# Side-chain swaps in a minibinder against a bacterial protein-tyrosine-phosphatase

Target, a protein-tyrosine-phosphatase from Alphaproteobacteria: MAIGILFVCTGNICRSPTAAGVFRAMAAKAGMEQEFVVDSAGTFDGHVGQPASFLAIETARLRGYDITGHRAKLLTIELLKRFDLPVAMDRTHLAALRWMAPRDRQDLPTLLMQFAPQLGVDEVPDPFGGSSRDYDQAMDLVEAGCKALLDGFRSEFKAARSG

Starting minibinder, 83 residues: MKNVLELMLRLVNGETISDEEAYNLLSAFLGEVLSEEEIREDVEDYEIIAKQPRSVRRFVARAFFENYPELKDAYEELRKEKQ

Predicted starting complex, target first:
């Protein structure tokens, strides 16, 4: 049974497709690719159908991640229901996810960076419209958050096999 | 019910409201389903969403009414009255 992880940002062309690509690659490297279904979506429909931004693709490529196949899509309630863990890049995405989720269920959307609280950073800044340095800074945080998220699952899988 | 429709219209219009007013409006509608702490998170979320571009605010309102489709027609009528 695969665990559904849905990364969410505004346009679905920078932060969330990068997070999805990074997490997939880390899971594959850890031999856990089949344990997860990973996708991303946005709260803004203006980029639907577009690939990730050029700088997001370039930043990812230089670090060994391939997100060229990504096409932006709008977050919907139906999409949200198909995933177990919605992961927000910043507070605006978290707020949207919490208002969107069914109120009578215990869905707990969370911030990516809350999986790595020792870093003292709650949000992945929006690199859109910025330089390649802004994209590198966002990527550093995405990598740290995705690694922490994956490490949490690795610990749980080890505990389950030992029991 | 009319109070939550007004709240959603104000949200789409990007209107700020006091924490006390937001809490009262949300708890009147959601108080049977959500804890006091959860409603206060919604109050914080309202302010965050209200500061976003109109397209994001409209997206959140649309998602709300997908969860409460019985309110959608009344909301659209209220929108027309407020034009």
């Amino acid at each position: 049974m695969a665990i559904g992880i849905l990364f969410v940002c505004t346009g679905n062309i920078c932060r969330s497709p990068t997070a999805a690509g990074v997490f997939r690659a880390m899971a594959a490297k850890a031999g856990m690719e089949q344990e997860f279904v990973v996708d991303s979506a946005g709260t803004f429909d203006g980029h639907v159908g577009q690939p990730a931004s050029f700088l997001a693709i370039e930043t990812a490529r230089l670090r060994g991640y391939d997100i060229t196949g990504h096409r932006a899509k709008l977050l919907t309630i139906e999409l949200l229901k198909r995933f177990d863990l919605p992961v927000a890049m910043d507070r605006t995405h978290l707020a949207a996810l919490r208002w969107m989720a069914p109120r009578d269920r215990q869905d707990l959307p969370t911030l990516l960076m809350q999986f790595a609280p020792q870093l003292g950073v709650d949000e992945v800044p929006d690199p859109f419209g910025g330089s390649s340095r802004d994209y590198d800074q966002a990527m550093d945080l995405v990598e740290a958050g995705c690694k922490a998220l994956l490490d949490g699952f690795r610990s749980e899988f080890k505990a389950a096999r030992s029991g | 019910m009319k109070n939550v429709l007004e709240l959603m219209l104000r949200l789409v219009n990007g209107e700020t409201i006091s924490d006390e007013e937001a809490y009262n409006l949300l708890s009147a509608f959601l108080g049977e389903v959500l804890s006091e702490e959860e409603i206060r998170e919604d109050v914080e979320d309202y302010e965050i969403i209200a500061k976003q571009p109109r397209s994001v605010r409209r997206f959140v309102a649309r998602a709300f009414f997908e969860n409460y489709p019985e309110l959608k027609d009344a909301y659209e009528e209220l929108r027309k009255e407020k034009q």

The site centers on a helical stretch of the target bearing R91, T92, A95, A96, R98, W99 and M100, followed by a loop running from A101 to Q106. Target T43, F44, L74, L75 and I77 lie alongside. The binder meets this surface mainly with helices 3 and 4, while helices 1 and 2 also reach target W99.

All structures and binding changes here are computed predictions, not experimental observations. Each design is built on, and compared with, the best one so far, called the reference.

## Design 1: F59L

F59L yields a binder predicted to grip the target more firmly than the starting design. In helix 4, binder F59 lies against target T43, L74, L75 and M100. Leucine gives up L75 but keeps the others, and binder V56 now reaches target T43. A smaller aliphatic side chain may let the helix settle more comfortably on this largely nonpolar patch. F59L is carried forward as the reference.

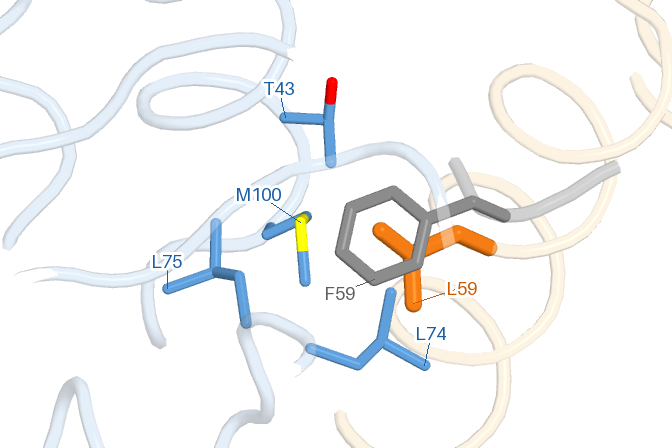
F59L, with the old side chain in gray, the new one in orange, and target T43, L74, L75 and M100 in blue. These views use one predicted model apiece and draw its polar contacts as dashes; only those that persist from model to model count as bonds in the text.

## Design 2: A63R

The A63R variant performs far worse than the reference in the prediction. Binder A63, a turn further along helix 4, sits against target I77 and M100. With arginine there, the binder cannot be placed reliably on the target. A long, charged side chain probably has neither room nor a polar partner where a methyl group fits. The swap is dropped.

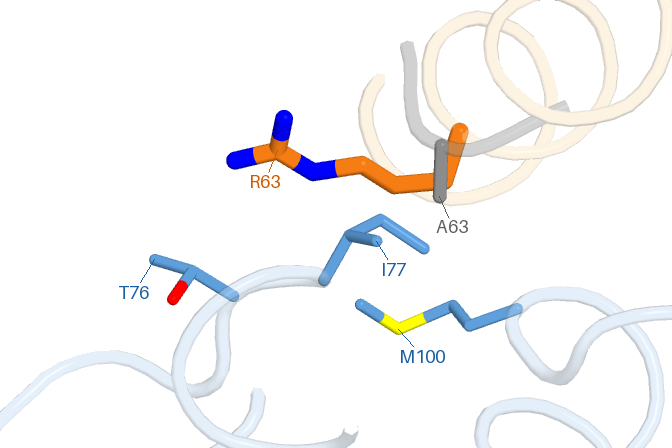
A63R near target T76, I77 and M100.

## Design 3: D45H

With D45H, the binder is expected to bind less tightly. Binder D45, in helix 3, touches target A95 and W99 and forms a salt bridge with R98. Histidine lies against all of these but makes no salt bridge, and binder D42 loses a hydrogen bond to target Q106. A mostly neutral ring seems a poor substitute for a carboxylate beside arginine. D45 stays.

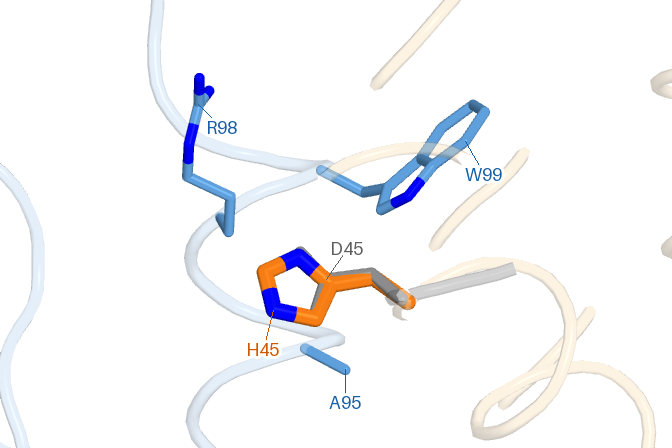
D45H beside target A95, R98 and W99.

## Design 4: I49Y

The predicted effect of I49Y on binding is a large reduction. Binder I49, also in helix 3, rests on target A95 and W99. The tyrosine variant has no dependable modelled arrangement on the target. A long, rigid ring with a polar tip is likely too much for a spot so close to the target helix. I49 stays.

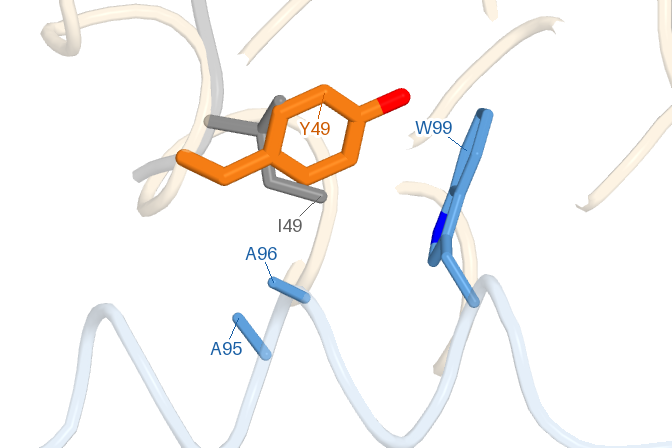
I49Y with target A95, A96 and W99.

## Design 5: I48R, E66V and N67G

Together, I48R, E66V and N67G yield a binder predicted to grip the target far less firmly. In the reference, binder I48 covers target T92 and A95, and binder E66 leans on target I77. Binder N67, in helix 4, hydrogen-bonds to the backbone of target M100 and A101, while its own backbone bonds to target R103.

How this variant would sit on the target is uncertain. Glycine removes the amide side chain and can loosen a helix, and arginine puts charge on a packing surface, but no single swap can be blamed. All three are dropped.

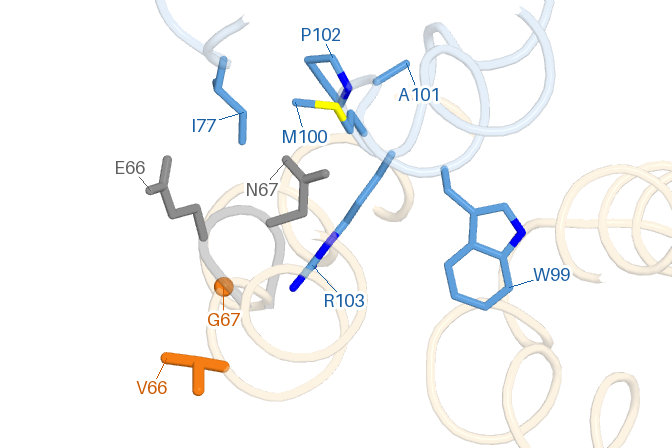
N67G and E66V, with the variant overlaid on the reference's pose, near target I77, W99, M100, A101, P102 and R103.

## Design 6: L59M

The L59M variant fares worse than the reference in the prediction. Methionine keeps leucine's contacts with target T43 and M100 but loses L74. Elsewhere, binder F64 comes away from target W99, and binder Y68 gains a hydrogen bond to target R103. Since leucine outranks both phenylalanine and methionine, its compact, branched shape probably matters more than hydrophobicity alone. L59 stays.

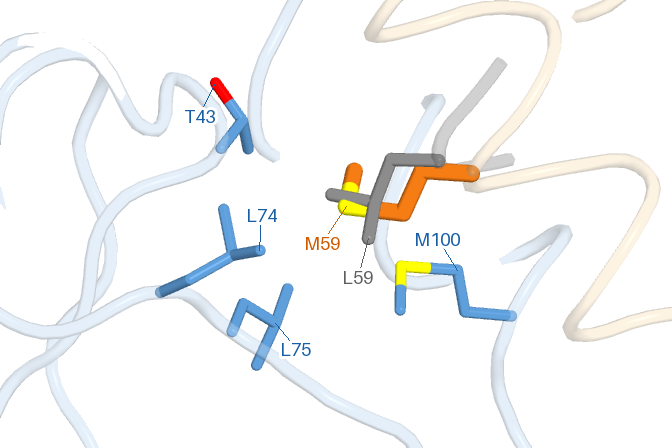
L59M among target T43, L74, L75 and M100.

## Design 7: M8Y, D42E and N67Q

With M8Y, D42E and N67Q, the binder is expected to bind less tightly. Binder M8, in helix 1, touches target W99, whereas tyrosine finds no lasting contact, and binder L26 also leaves W99. In helix 3, E42 keeps aspartate's packing and backbone hydrogen bond to W99 and adds a further hydrogen bond to it, but loses the one to target Q106. Q67 still bonds to the backbone of target M100, but no longer to A101 or R103.

Thinner packing around the tryptophan and weaker anchoring on the loop could both contribute, though the swaps cannot be separated. None is kept.

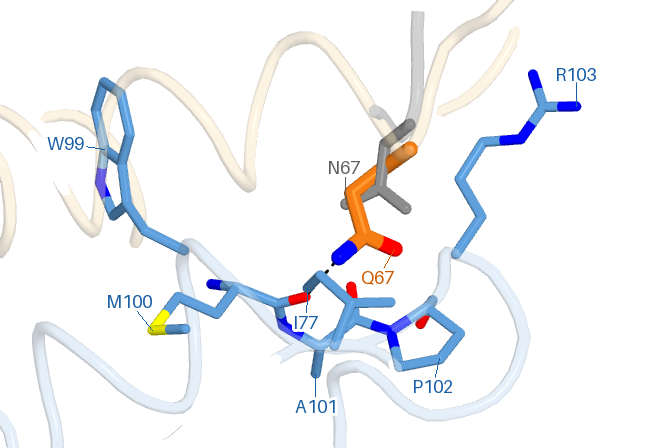
N67Q beside target I77, W99, M100, A101, P102 and R103.

## Design 8: N67S

The computed effect of N67S on binding is a reduction. Serine only grazes target I77 and R103, and asparagine's hydrogen bonds to target M100, A101 and R103 are gone. Binder F64 also loses target W99. Although polar, serine appears too short to reach the target backbone. N67 stays.

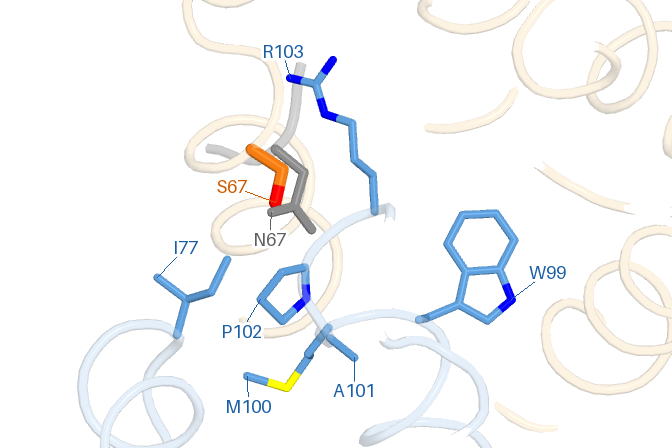
N67S near target I77, W99, M100, A101, P102 and R103.

## Design 9: D45W

D45W yields a binder predicted to grip the target far less firmly. No trustworthy placement emerges, so the new contacts cannot be read. Tryptophan cannot replace aspartate's salt bridge to target R98, and its bulk may also crowd target A95 and W99. The swap is dropped.

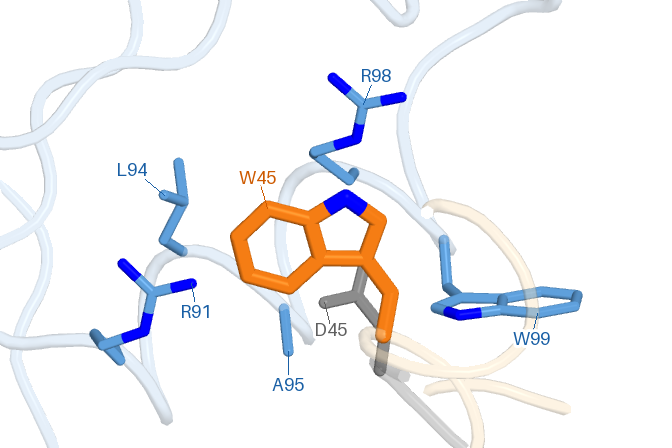
D45W with target R91, L94, A95, R98 and W99.

## Design 10: E47L

The E47L variant performs far better than the reference in the prediction. Binder position 47 is in helix 3, and neither glutamate nor leucine makes a persistent contact with the target. Nearby, binder I49 gains target A96, while binder D42 loses its packing on target W99 and its hydrogen bond to Q106.

These shifts do not explain so large a gain. Leucine may stabilize helix 3 or adjust how it sits, but that is conjecture. E47L joins F59L in the new reference.

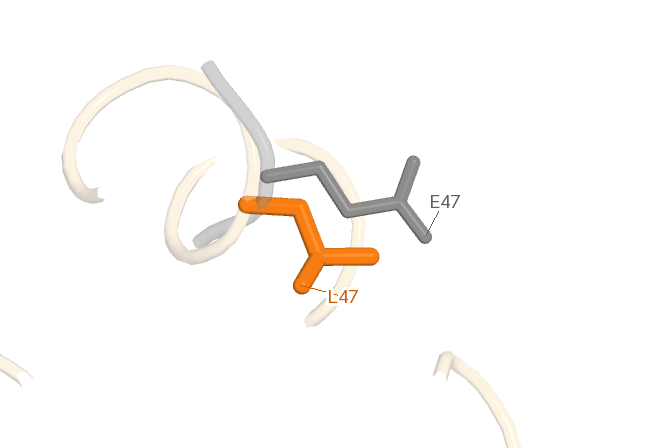
E47L, with no target residue near enough to be drawn.

## Design 11: E44K

With E44K, the binder is expected to bind about as tightly as the reference. Binder E44, in helix 3, forms a salt bridge with target R91, and lysine has no stable contact. Even reversing the charge makes little difference, suggesting that this pair contributes little, perhaps because it is exposed to water. The reference keeps E44.

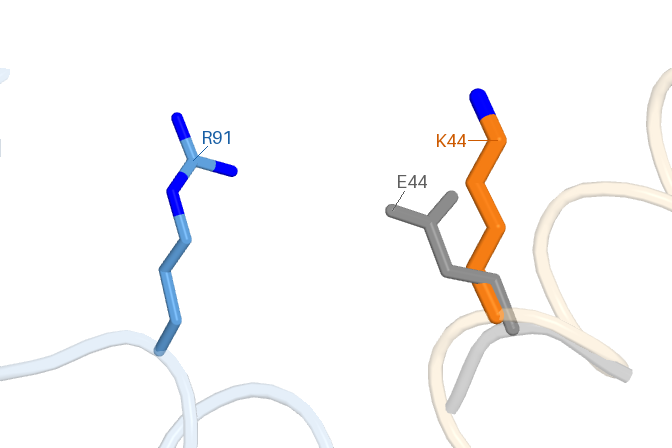
E44K and target R91.

## Design 12: D45W with L47 in place

On this reference, the predicted effect of D45W is a large reduction. Binder D45 here forms salt bridges with both target R91 and R98 and touches A95 and W99. Tryptophan lies across target R91, L94, A95 and R98, but the salt bridges and the W99 contact vanish, and binder I48 loses target R91. As with histidine, ring packing apparently cannot make up for the missing negative charge. D45 stays.

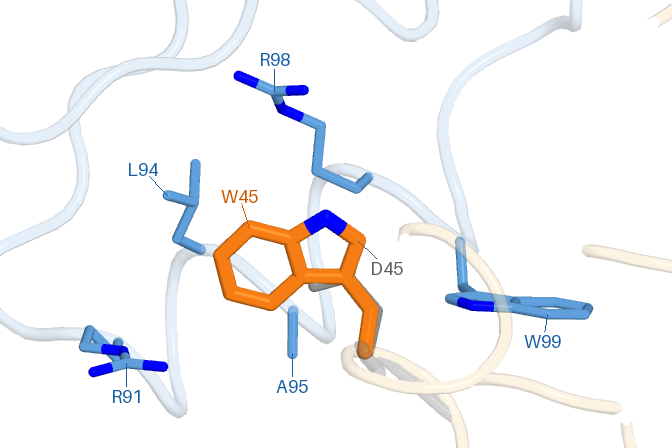
D45W against target R91, L94, A95, R98 and W99.

## Design 13: N67V

N67V yields a binder predicted to grip the target far less firmly. Valine merely brushes target I77 and M100, the hydrogen bonds to M100, A101 and R103 disappear, and binder Y68 slips off target R103. Valine's side chain cannot hydrogen-bond. Taken with the serine result, this suggests that the position needs both asparagine's polarity and its reach. N67 stays.

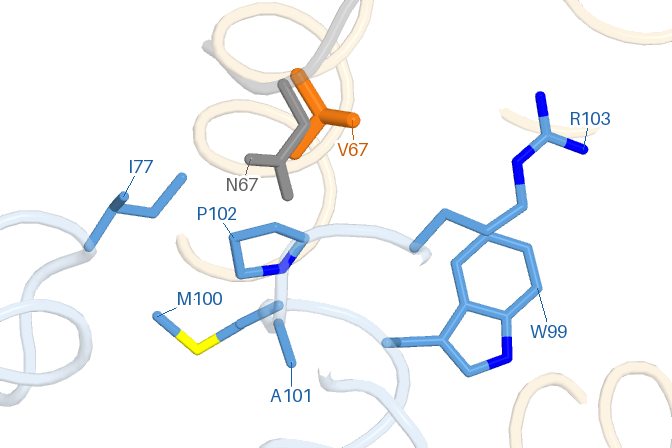
N67V near target I77, W99, M100, A101, P102 and R103.

## Design 14: E32D

The E32D variant performs on par with the reference in the prediction. Binder position 32, in helix 2, has no sustained target contact with either residue. Shortening an acid that does not engage the target plausibly leaves the interface undisturbed. The reference keeps E32.

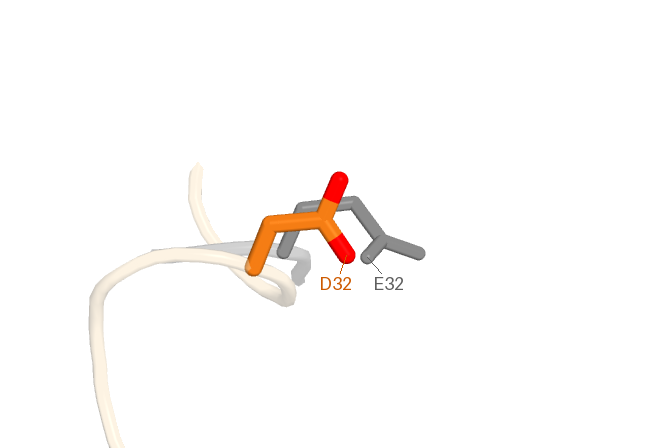
E32D, with no target residue close enough to show.

## Design 15: N3A, Y23F and D42K

With N3A, Y23F and D42K, the binder is expected to bind more tightly. Binder positions 3 and 23, in helices 1 and 2, make no regular target contact before or after. In the reference, binder D42 offers only a backbone hydrogen bond to target W99. K42 keeps it, lies against W99 and hydrogen-bonds to target Q106. Binder D45 also gains packing on target R98, and binder N67 on target R103.

Lysine's long nonpolar stem and amino tip suit these partners, but the other two swaps could act through the binder's fold, so the credit belongs to the set. All three enter the new reference.

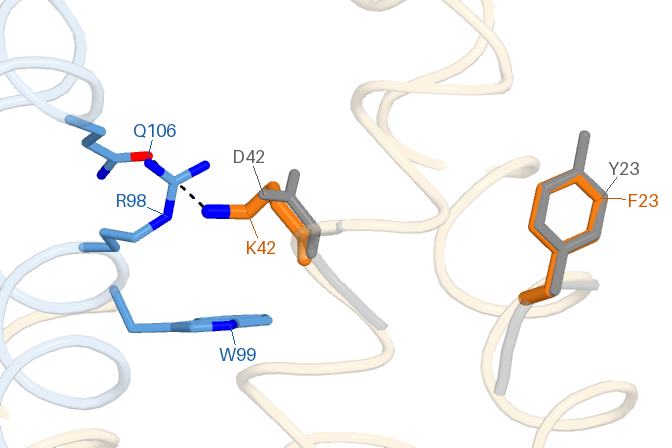
D42K and Y23F, with target R98, W99 and Q106.

## Design 16: K42I

The computed effect of K42I on binding is a reduction. Isoleucine preserves the backbone hydrogen bond and packing with target W99, but loses the bond to Q106. Binder N67 loses target P102, while binder E70 gains a salt bridge with target R103. Lysine's polar tip seems useful in this setting, although E47L shows that a design can improve while losing the Q106 bond. K42 stays.

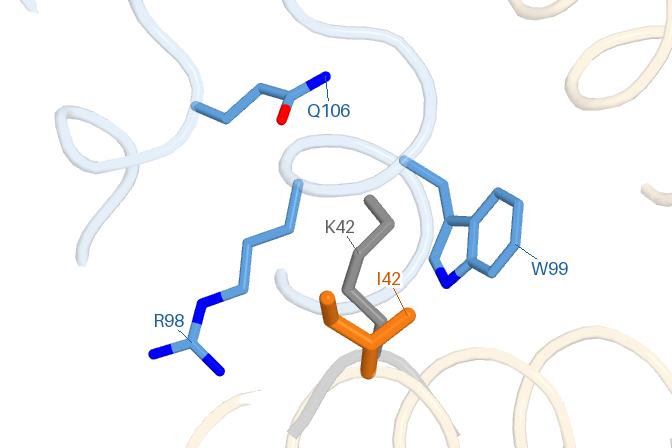
K42I beside target R98, W99 and Q106.

## Design 17: Y68L

Y68L yields a binder predicted to grip the target far less firmly. Binder Y68, in the loop after helix 4, lies against target R103, which leucine scarcely reaches. Neighboring binder N67 loses its packing on target P102 and R103 and its backbone hydrogen bond to R103. The aromatic ring probably gives the arginine a flat surface to rest on and helps hold N67 in position. Y68 stays.

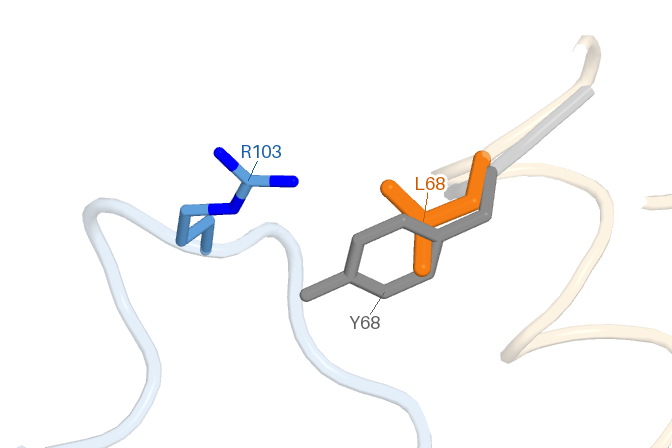
Y68L and target R103.

## The resulting binder

The best design overall is design 15, which carries N3A, Y23F, D42K, E47L and F59L. It is predicted to bind far better than the start, and its interface is modelled with confidence.

Final sequence: MKAVLELMLRLVNGETISDEEAFNLLSAFLGEVLSEEEIREKVEDYLIIAKQPRSVRRLVARAFFENYPELKDAYEELRKEKQ

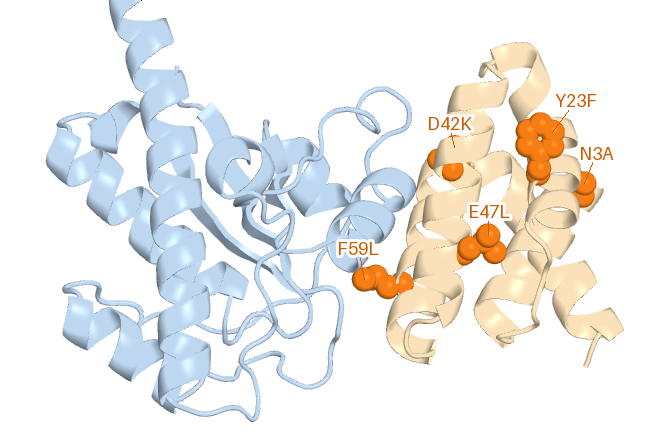
The final complex, with the target in pale blue, the binder in pale orange, and side chains that differ from the start as orange spheres.

## What this target wants

The predictions favor a largely nonpolar cradle for target W99, formed by binder M8, L26, Y46, I49, V60, F64 and K42. Beside it, they favor modest side chains: isoleucine over tyrosine at 49, alanine over arginine at 63, and leucine over phenylalanine or methionine at 59, facing target T43, L74 and M100.

The preferred polar contacts are specific. Binder position 45 does best as aspartate, paired with target R98, and position 67 as asparagine, bonded to the backbone of target M100, A101 and R103. Tyrosine at 68 supports target R103, and lysine at 42 is favored over isoleucine beside target Q106. The salt bridge from binder E44 to target R91 appears dispensable, whereas leucine at 47 is strongly favored without any direct contact.

The predictions argue against adding bulk at 49 or 63, trading the acid at 45 for a ring, replacing N67 with a shorter or nonpolar side chain, and removing the ring at 68.